The target is a ribbon-helix-helix protein of the CopG family from Corynebacterium.

Target sequence: MSSMRRPTKSKPITSAAQSMQRVPKQEVQLNVRITPEMKRDLRRLAADQDTTVTEILTELIRKHLANNLSN

Starting nanobody, numbered sequentially along the chain: QVQLVESGGGLAKPGGSLRLSCVATGTSRSFIYMGWYRQAPGKDRELVAEIILRSTINYADSVKGRFTISRDDAKNAVYLQMSDLKSEDTAVYYCNIVEFGSRAGSLKLYDYWGQGTRVTVSS

Predicted structure:
Amino acid sequence: MSSMRRPTKSKPITSAAQSMQRVPKQEVQLNVRITPEMKRDLRRLAADQDTTVTEILTELIRKHLANNLSN
Amino acid sequence: QVQLVESGGGLAKPGGSLRLSCVATGTSRSFIYMGWYRQAPGKDRELVAEIILRSTINYADSVKGRFTISRDDAKNAVYLQMSDLKSEDTAVYYCNIVEFGSRAGSLKLYDYWGQGTRVTVSS
């Protein structure tokens, strides 16, 4: 009986459990060019509000689209 | 509650100057956008000048070289210095300020408009 199994190790978390436990945001990279001043100002705002440039831009884009689609 | 108070409008002669002020009430704020808009009778509201974030400034072509926008963060204020006024500048001028902040644990944009201040340039 020597080497029993090693293990089973970790049981894999099932797909559904993994999905329920942690559903990652569906985020992808978007590469754009902006002015150095705007990039610096965005980073400063993120630090001041204890957030990220991603969250700032996401909220700006959402608000713009909501305003234009509602109008 | 934030309210915007515009002042500095009035009557001017062609070639004259006026300085518009817009002061936000309340405590210190994190404003990400400050702009001046105007609406002449029978026309749509149009952008005059804006500060995006802290450093990006844009002007309508019709006012470039004559108007200057500025901000004073200590006073929660934005200003529009208007020089070389023309009859075409006659309008009601509105201040627009956008705040980005956390309320109830959620980051949101809050958009504020002033009541307007009238500028009349009589020829």

The structures here are computed, so every effect on binding is a prediction rather than a measurement.

Trial 1 changes the nanobody's Arg54 to His, Ser55 to Tyr and Phe100 to Asn. In CDR2, Arg54 lies against the target's Asp41 and Arg44, and both its backbone and Ser55 hydrogen-bond to Asp41. In CDR3, Phe100 rests on target Ile56 and Glu59. The variant scores below the starting design, which remains the reference. It has no reliable docked position, so its contacts are unknown. Crowding at 55 or lost hydrophobic surface at 100 could be responsible.

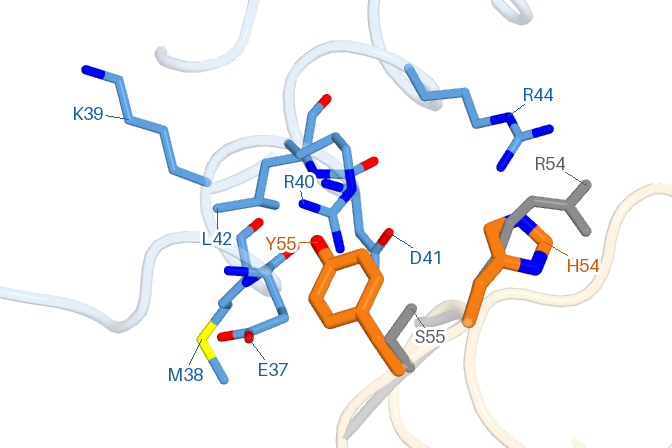
Ser55 to Tyr and Arg54 to His, overlaid on the reference pose near target Asp41 and Arg44, with old side chains gray, new ones orange and target residues blue. Only one of the repeated predictions is pictured each time, with dashes for its possible hydrogen bonds; a bond that most other predictions lack is treated as absent in the text.

Trial 2 takes Leu53 to Gly, Ser55 to Val and Leu109 to Phe. Leu53 in CDR2 touches the target's Asp41 and Leu42, Ser55 bonds to Asp41, and Leu109 in CDR3 lies along target Glu59, Leu60 and Lys63. This design is expected to be a weaker binder. Its placement is uncertain, perhaps because glycine leaves a gap and valine has no hydroxyl to offer the aspartate.

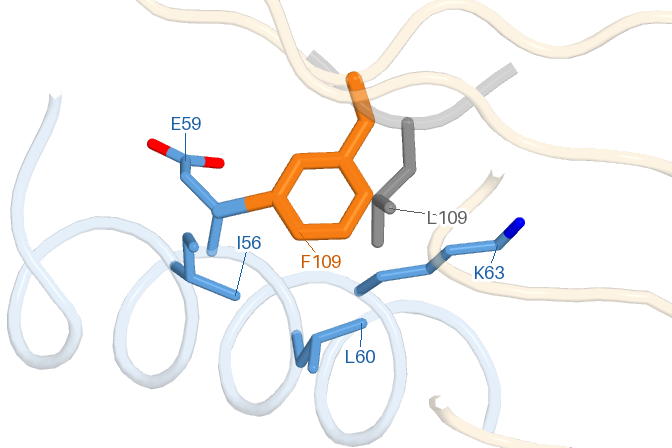
Leu109 to Phe beside target Ile56, Glu59, Leu60 and Lys63.

Trial 3 combines Ile32 to Gly, Phe100 to Gly and Leu107 to Tyr. Ile32 in CDR1 meets the target's Leu45, Phe100 covers its Ile56 and Glu59, and Leu107 in CDR3 touches its Thr51. The result scores below the reference and cannot be placed with confidence. The glycines probably strip hydrophobic contact from CDR1 and CDR3 at once, while also loosening the backbone.

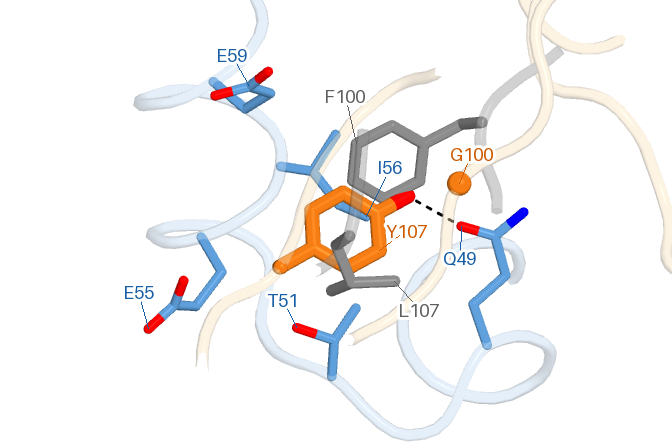
Leu107 to Tyr and Phe100 to Gly near target Thr51, Ile56 and Glu59.

Trial 4 stays within CDR2, with Leu53 to Val and Ser55 to Asp. Both original residues contact the target's Asp41, and Leu53 also reaches its Leu42. A weaker binder is expected, and no dependable complex emerges. Valine may be too short, and an aspartate at 55 would likely repel the carboxylate that serine bonds to.

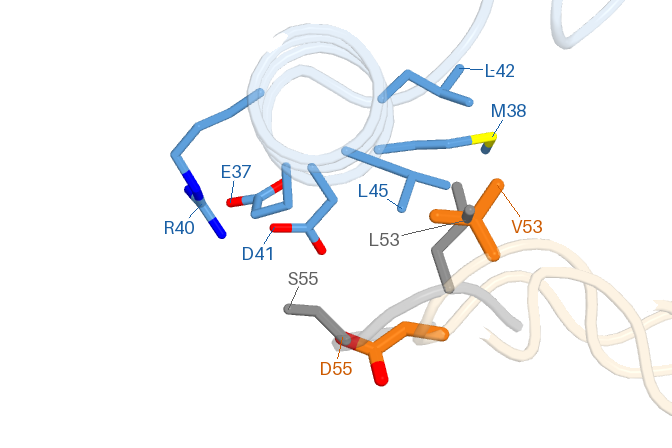
Leu53 to Val and Ser55 to Asp around target Met38, Asp41 and Leu42.

Trial 5 pairs Arg54 to Leu with Leu109 to Ile. Arg54 sits by the target's Asp41 and close to the like charge of its Arg44, while Leu109 touches target Glu59, Leu60 and Lys63. The pair scores above the starting design and becomes the reference. Leu54 keeps the backbone bond to Asp41 and the contact with Arg44, and both it and Leu53 now reach target Leu45. Ile109 has the same partners as before. Trading charge repulsion for hydrophobic contact is the likely benefit, though the two mutations are not tested separately.

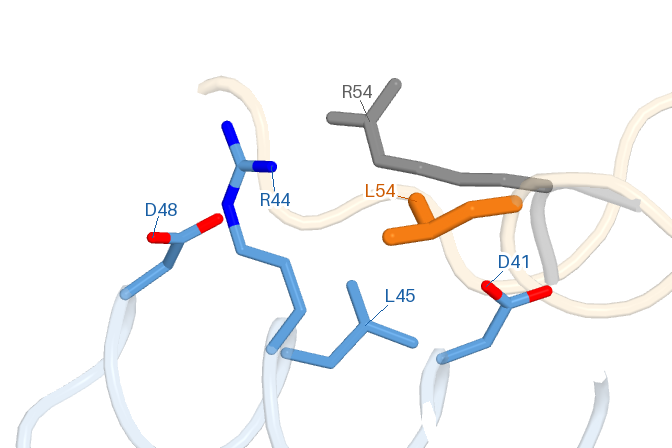
Arg54 to Leu beside target Asp41, Arg44, Leu45 and Asp48.

In trial 6 the mutations are Phe31 to Ile, Ser55 to Tyr and Phe100 to Ser. Phe31 in CDR1 only grazes the target's Leu45, Ser55 now hydrogen-bonds to its Arg40 as well as Asp41, and Phe100 lies on its Ile56 and Glu59. This one scores far below the reference, with no trustworthy binding geometry. As in trial 1, a large ring at 55 comes with a small polar residue at 100, and either could be the problem.

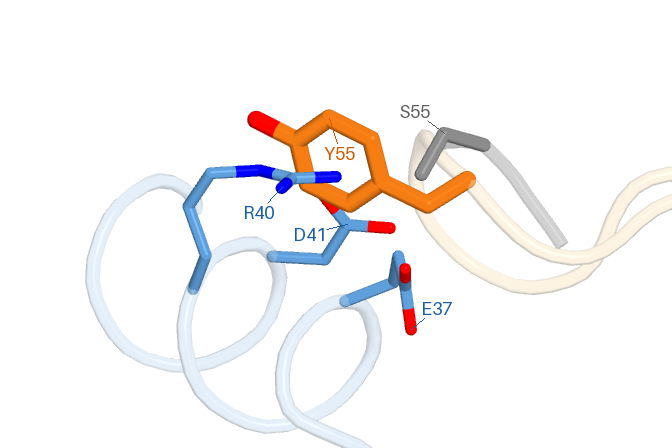
Ser55 to Tyr, overlaid on the reference pose near target Glu37, Arg40 and Asp41.

Trial 7 changes Ser28 to Asp, Leu53 to Lys and Phe100 to Tyr. Ser28 in CDR1 has no consistent partner, Leu53 nestles among target Met38, Asp41, Leu42 and Leu45, and Phe100 contacts target Ile56 and Glu59. The variant is expected to be a much weaker binder. Its position on the target is unresolved. Lysine might look suitable beside an aspartate, but the rest of that patch is hydrophobic, and burying a charge there is probably costly.

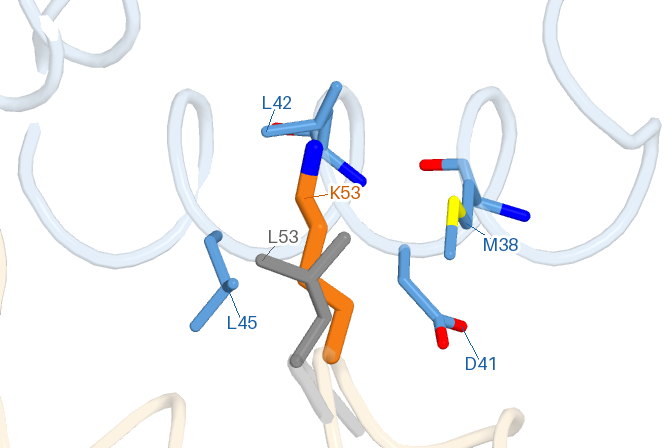
Leu53 to Lys, overlaid on the reference pose among target Met38, Asp41, Leu42 and Leu45.

Trial 8 brings Ile32 to Met, Leu54 to Asp and Lys108 to Tyr. Ile32 spans the target's Leu45 and Leu60, Leu54 lies over its Asp41, Arg44 and Leu45, and Lys108 in CDR3 brushes its Glu59. The design scores far below the reference and finds no convincing fit. Asp54 could in principle pair with target Arg44, but it would also sit near Asp41 and cover Leu45 poorly, which may outweigh any attraction.

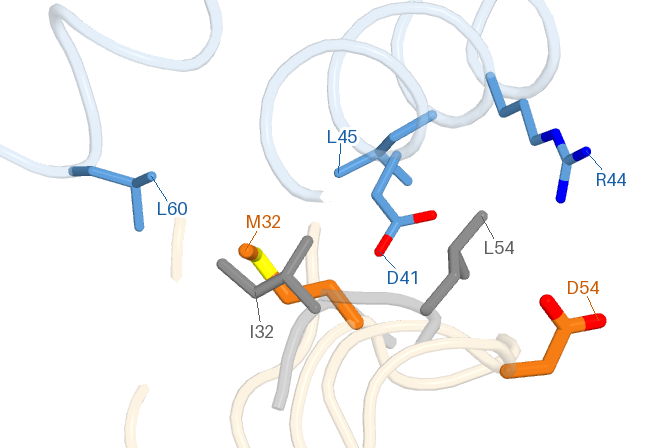
Leu54 to Asp and Ile32 to Met near target Asp41, Arg44, Leu45 and Leu60.

Trial 9 alters CDR3 with Phe100 to Lys, Leu107 to Asp and Ile109 to Asn. Phe100 contacts the target's Ile56 and Glu59, Leu107 skims its Thr51 and Glu59, and Ile109 rests along its Glu59, Leu60 and Lys63. Expect a much weaker binder here, with no credible docking. Every replacement is polar or charged, so the loop presumably loses its ability to cover the hydrophobic Ile56 and Leu60 of the target helix.

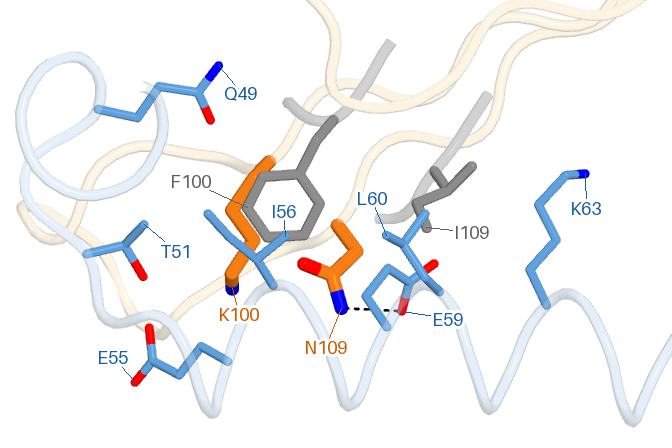
Phe100 to Lys and Ile109 to Asn facing target Ile56, Glu59, Leu60 and Lys63.

Trial 10 takes Arg29 to Lys, Leu54 to Ile and Ile109 to Thr. Arg29 in CDR1 makes no lasting contact, Leu54 touches target Asp41, Arg44 and Leu45, and Ile109 touches target Glu59, Leu60 and Lys63. The combination scores below the reference. Lys29 stays free and Ile54 keeps leucine's partners. Thr109 hydrogen-bonds to Glu59 through both backbone and side chain but lets go of Leu60 and Lys63. Elsewhere, Leu107 reaches target Ile56, Ser30 loses its packing against target Gln49, and Lys108 approaches the like charge of target Arg62. The new polar bonds seem not to repay the lost packing.

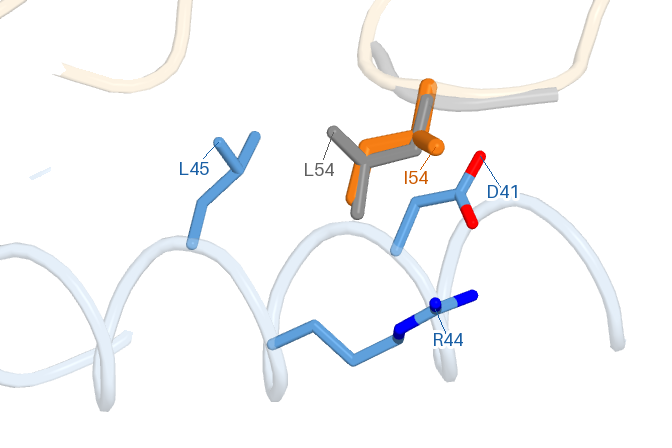
Leu54 to Ile against target Asp41, Arg44 and Leu45.

Trial 11 consists of Ser28 to Leu, Phe100 to Tyr and Lys108 to Asp. Ser28 has no regular contact, Phe100 sits on the target's Ile56 and Glu59, and Lys108 lightly touches that same glutamate. The variant scores far below the reference, and its orientation is uncertain. Asp108 may be repelled by target Glu59. Tyr100 also appears in trial 7, so its hydroxyl is another suspect.

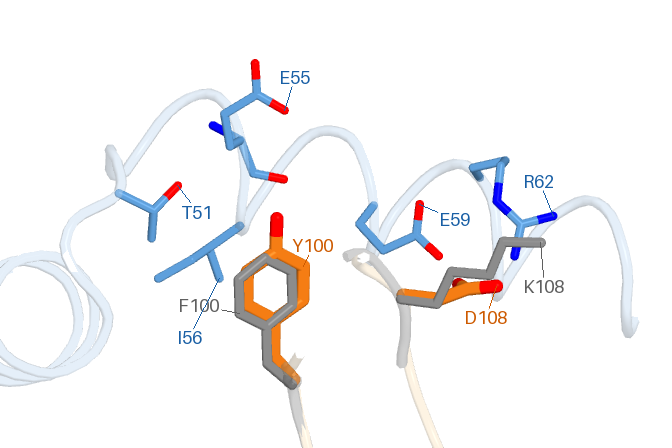
Phe100 to Tyr and Lys108 to Asp, overlaid on the reference pose near target Ile56, Glu59 and Arg62.

Trial 12 changes Leu53 to Ile and Leu54 to Met. Between them, these leucines cover the target's Met38, Asp41, Leu42, Arg44 and Leu45. The design is expected to be a much weaker binder, and it has no reliable placement. Both replacements are hydrophobic, so the known contacts do not explain such a large drop. Shape may matter, since isoleucine branches next to the backbone, as does the valine tried at 53 in trial 4.

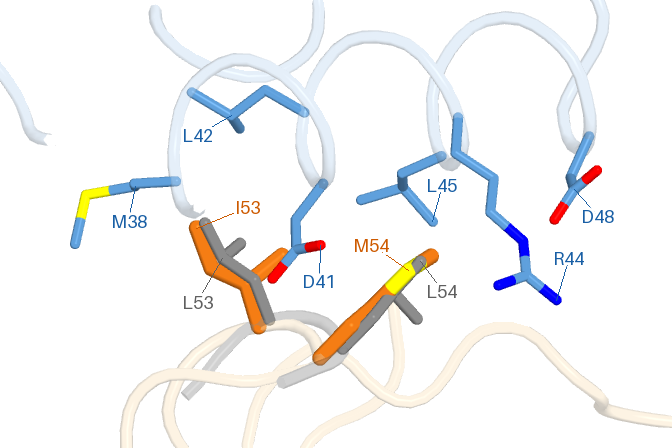
Leu53 to Ile and Leu54 to Met near target Met38, Asp41, Leu42, Arg44 and Leu45.

Trial 13 introduces Ser28 to Tyr, Leu53 to Gly and Ser55 to Arg. Ser28 has no settled partner, Leu53 contacts target Met38, Asp41, Leu42 and Leu45, and Ser55 bonds to target Arg40 and Asp41. It scores far below the reference, without a well-defined complex. Glycine would leave the hydrophobic patch bare, and a long positive side chain at 55 may conflict with target Arg40.

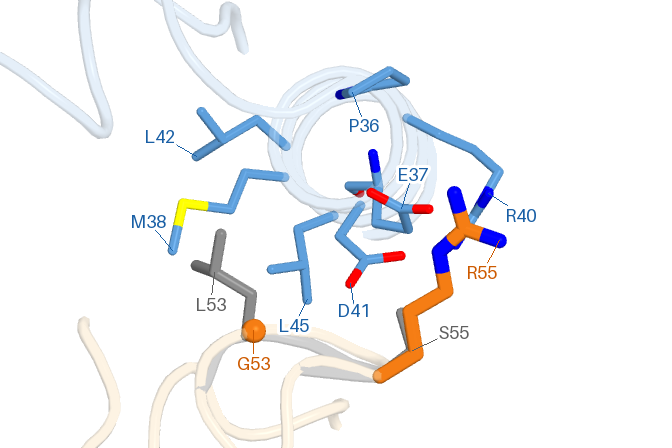
Leu53 to Gly and Ser55 to Arg, overlaid on the reference pose near target Met38, Arg40, Asp41 and Leu42.

Trial 14 takes Ser28 to Leu, Leu53 to Arg and Leu54 to His. Ser28 is free of steady contacts, while the leucines share the target's Asp41 and Leu45. A much weaker binder is the expected result, and the docking is unreliable. Making both leucine positions polar probably undoes the hydrophobic contact that CDR2 provides.

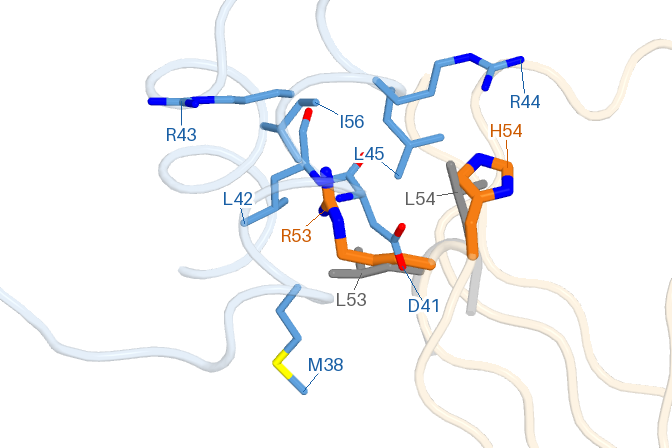
Leu53 to Arg and Leu54 to His, overlaid on the reference pose near target Asp41, Leu42, Arg44 and Leu45.

Trial 15 joins Leu53 to Arg with Leu107 to Tyr. Leu53 lies among the target's Met38, Asp41, Leu42 and Leu45, whereas Leu107 makes only glancing contact with its Thr51 and Glu59. The pair scores far below the reference and cannot be positioned confidently. Arg53 is the likelier cause because it replaces the more engaged residue, although Tyr107 also features in the drop in trial 3.

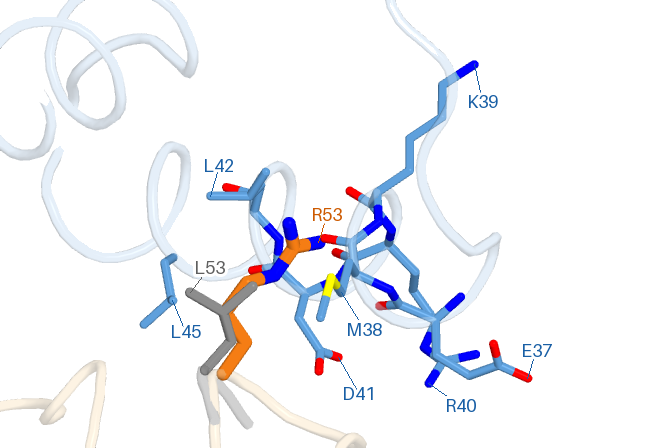
Leu53 to Arg, overlaid on the reference pose among target Met38, Asp41, Leu42 and Leu45.

Trial 16 makes the mutations Ser30 to Gln, Val98 to His and Phe100 to Leu. Ser30 in CDR1 touches the target's Gln49, Val98 in CDR3 has no stable contact, and Phe100 covers target Ile56 and Glu59. This design is expected to be a stronger binder, and it takes over as the reference. Gln30 extends across target Leu45, Asp48 and Gln49 and hydrogen-bonds to Asp48. Leu100 leaves Glu59, keeps Ile56, and meets Gln49 with packing and a backbone hydrogen bond. His98 makes no steady contact. Leu107 gains target Ile56, while Lys108 moves near target Arg62, a like charge. Fuller coverage around Gln49 plausibly helps, but the credit cannot be divided among the mutations.

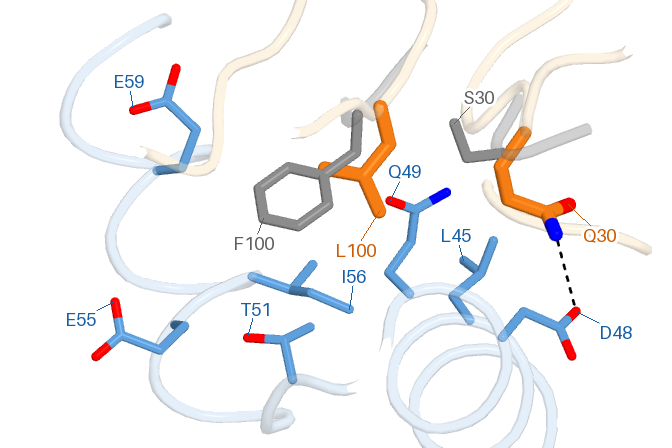
Phe100 to Leu and Ser30 to Gln near target Leu45, Asp48, Gln49 and Ile56.

Trial 17 changes Gln30 to Ile and Phe31 to Ile. Gln30 contacts the target's Leu45 and Gln49 and bonds to its Asp48, and Phe31 just reaches Leu45. The variant scores below the reference. Ile30 retains Leu45 and Gln49 but loses Asp48, and Ile31 has no consistent contact. Ile32 also slips off target Leu60, and Leu100 loses its backbone bond to Gln49. Position 30 may prefer a side chain that can hydrogen-bond, or removing the ring at 31 may shift the loop.

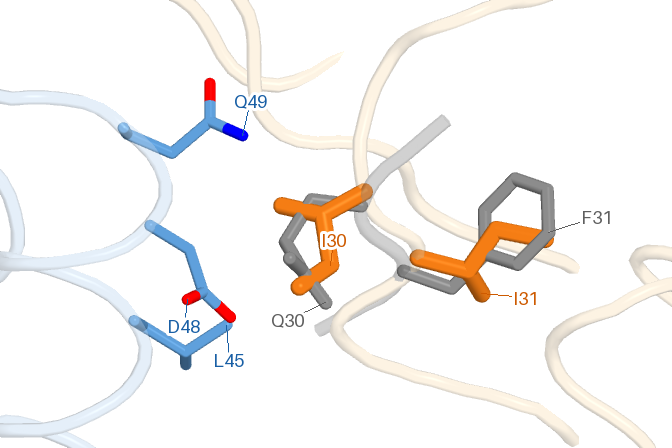
Gln30 to Ile and Phe31 to Ile beside target Leu45, Asp48 and Gln49.

Trial 18 combines Gln30 to Ser, Gly101 to Tyr and Ser102 to Asn. Gln30 touches target Leu45, Asp48 and Gln49, with its hydrogen bond to Asp48, while Gly101 and Ser102 in CDR3 only brush Gln49. The result scores above the reference and replaces it. The restored Ser30 hydrogen-bonds to Gln49, and Tyr101 remains marginal. Asn102 lies against Gln49, bonds to it through its own backbone, and uses its side chain to bond to the backbone of target Gln49 and Asp50. Leu100 gains target Leu45 and Leu107 gains target Thr51, although backbone bonds from Leu100 to Gln49 and from Ile109 to target Glu59 disappear. The Asn102 network is the most plausible benefit, and the glutamine at 30 appears dispensable in this setting.

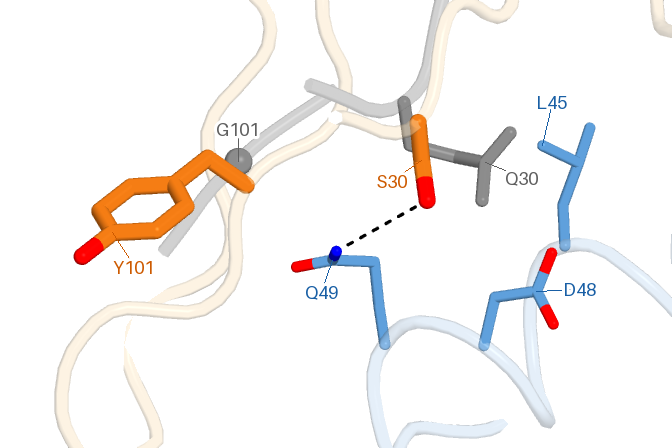
Gln30 to Ser and Gly101 to Tyr near target Leu45, Asp48 and Gln49.

Trial 19 takes Leu54 to Tyr, Thr56 to Met and Asn102 to Gly. Leu54 covers the target's Asp41, Arg44 and Leu45, Thr56 in CDR2 grazes its Met38 and Asp41, and Asn102 bonds to its Gln49 and Asp50. The variant is expected to be a weaker binder, so the reference stands. Tyr54 keeps the old contacts and adds a hydrogen bond to target Asp48, Met56 settles against Met38 and Asp41, and Gly105 gains a backbone bond to target Glu55. However, Gly102 loses the asparagine's whole network, Leu53 lets go of target Met38 and Leu45, and Ile32 of target Leu60. Those losses appear to outweigh the additions.

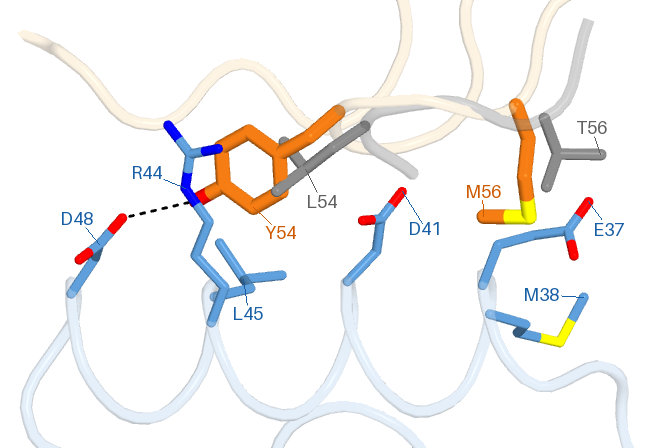
Leu54 to Tyr and Thr56 to Met near target Met38, Asp41, Arg44, Leu45 and Asp48.

The best design overall comes from trial 18 and carries Arg54 to Leu, Val98 to His, Phe100 to Leu, Gly101 to Tyr, Ser102 to Asn and Leu109 to Ile. It scores far above the starting nanobody, though its modelled interface is only moderately confident.

Final sequence: QVQLVESGGGLAKPGGSLRLSCVATGTSRSFIYMGWYRQAPGKDRELVAEIILLSTINYADSVKGRFTISRDDAKNAVYLQMSDLKSEDTAVYYCNIHELYNRAGSLKIYDYWGQGTRVTVSS

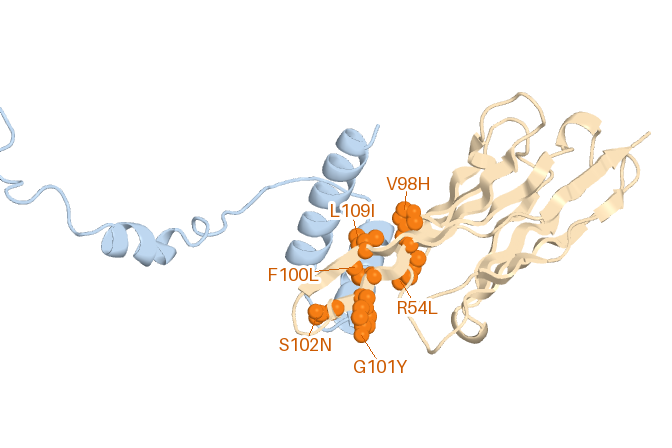
The whole final complex, with the target pale blue, the nanobody pale orange and the side chains that differ from the start as orange spheres.

The predictions favor a binder that lays aliphatic side chains across the target's helices. In the nanobody, Leu53 and Leu54 cover the stretch from target Met38 to Leu45, Ile32 bridges target Leu45 and Leu60, and Leu100 spans target Leu45, Gln49 and Ile56. Leu107 sits on target Thr51, Glu55 and Ile56, and Ile109 follows target Glu59, Leu60 and Lys63.

Around that hydrophobic center, they favor compact polar partners: Ser55 and the backbone at 54 for target Asp41, Ser30 for target Gln49, and Asn102 for the target backbone at Gln49 and Asp50. The nanobody's Asp111 adds a salt bridge to target Lys63, although no trial tests it.

Because mutations always come in groups, the warnings are inferences. Every variant that replaces Leu53 or Ser55 scores below its reference, even when the change is conservative. The predictions also argue against charge at 54, glycine or polar residues at 100, and giving up packing at 109 for extra hydrogen bonds.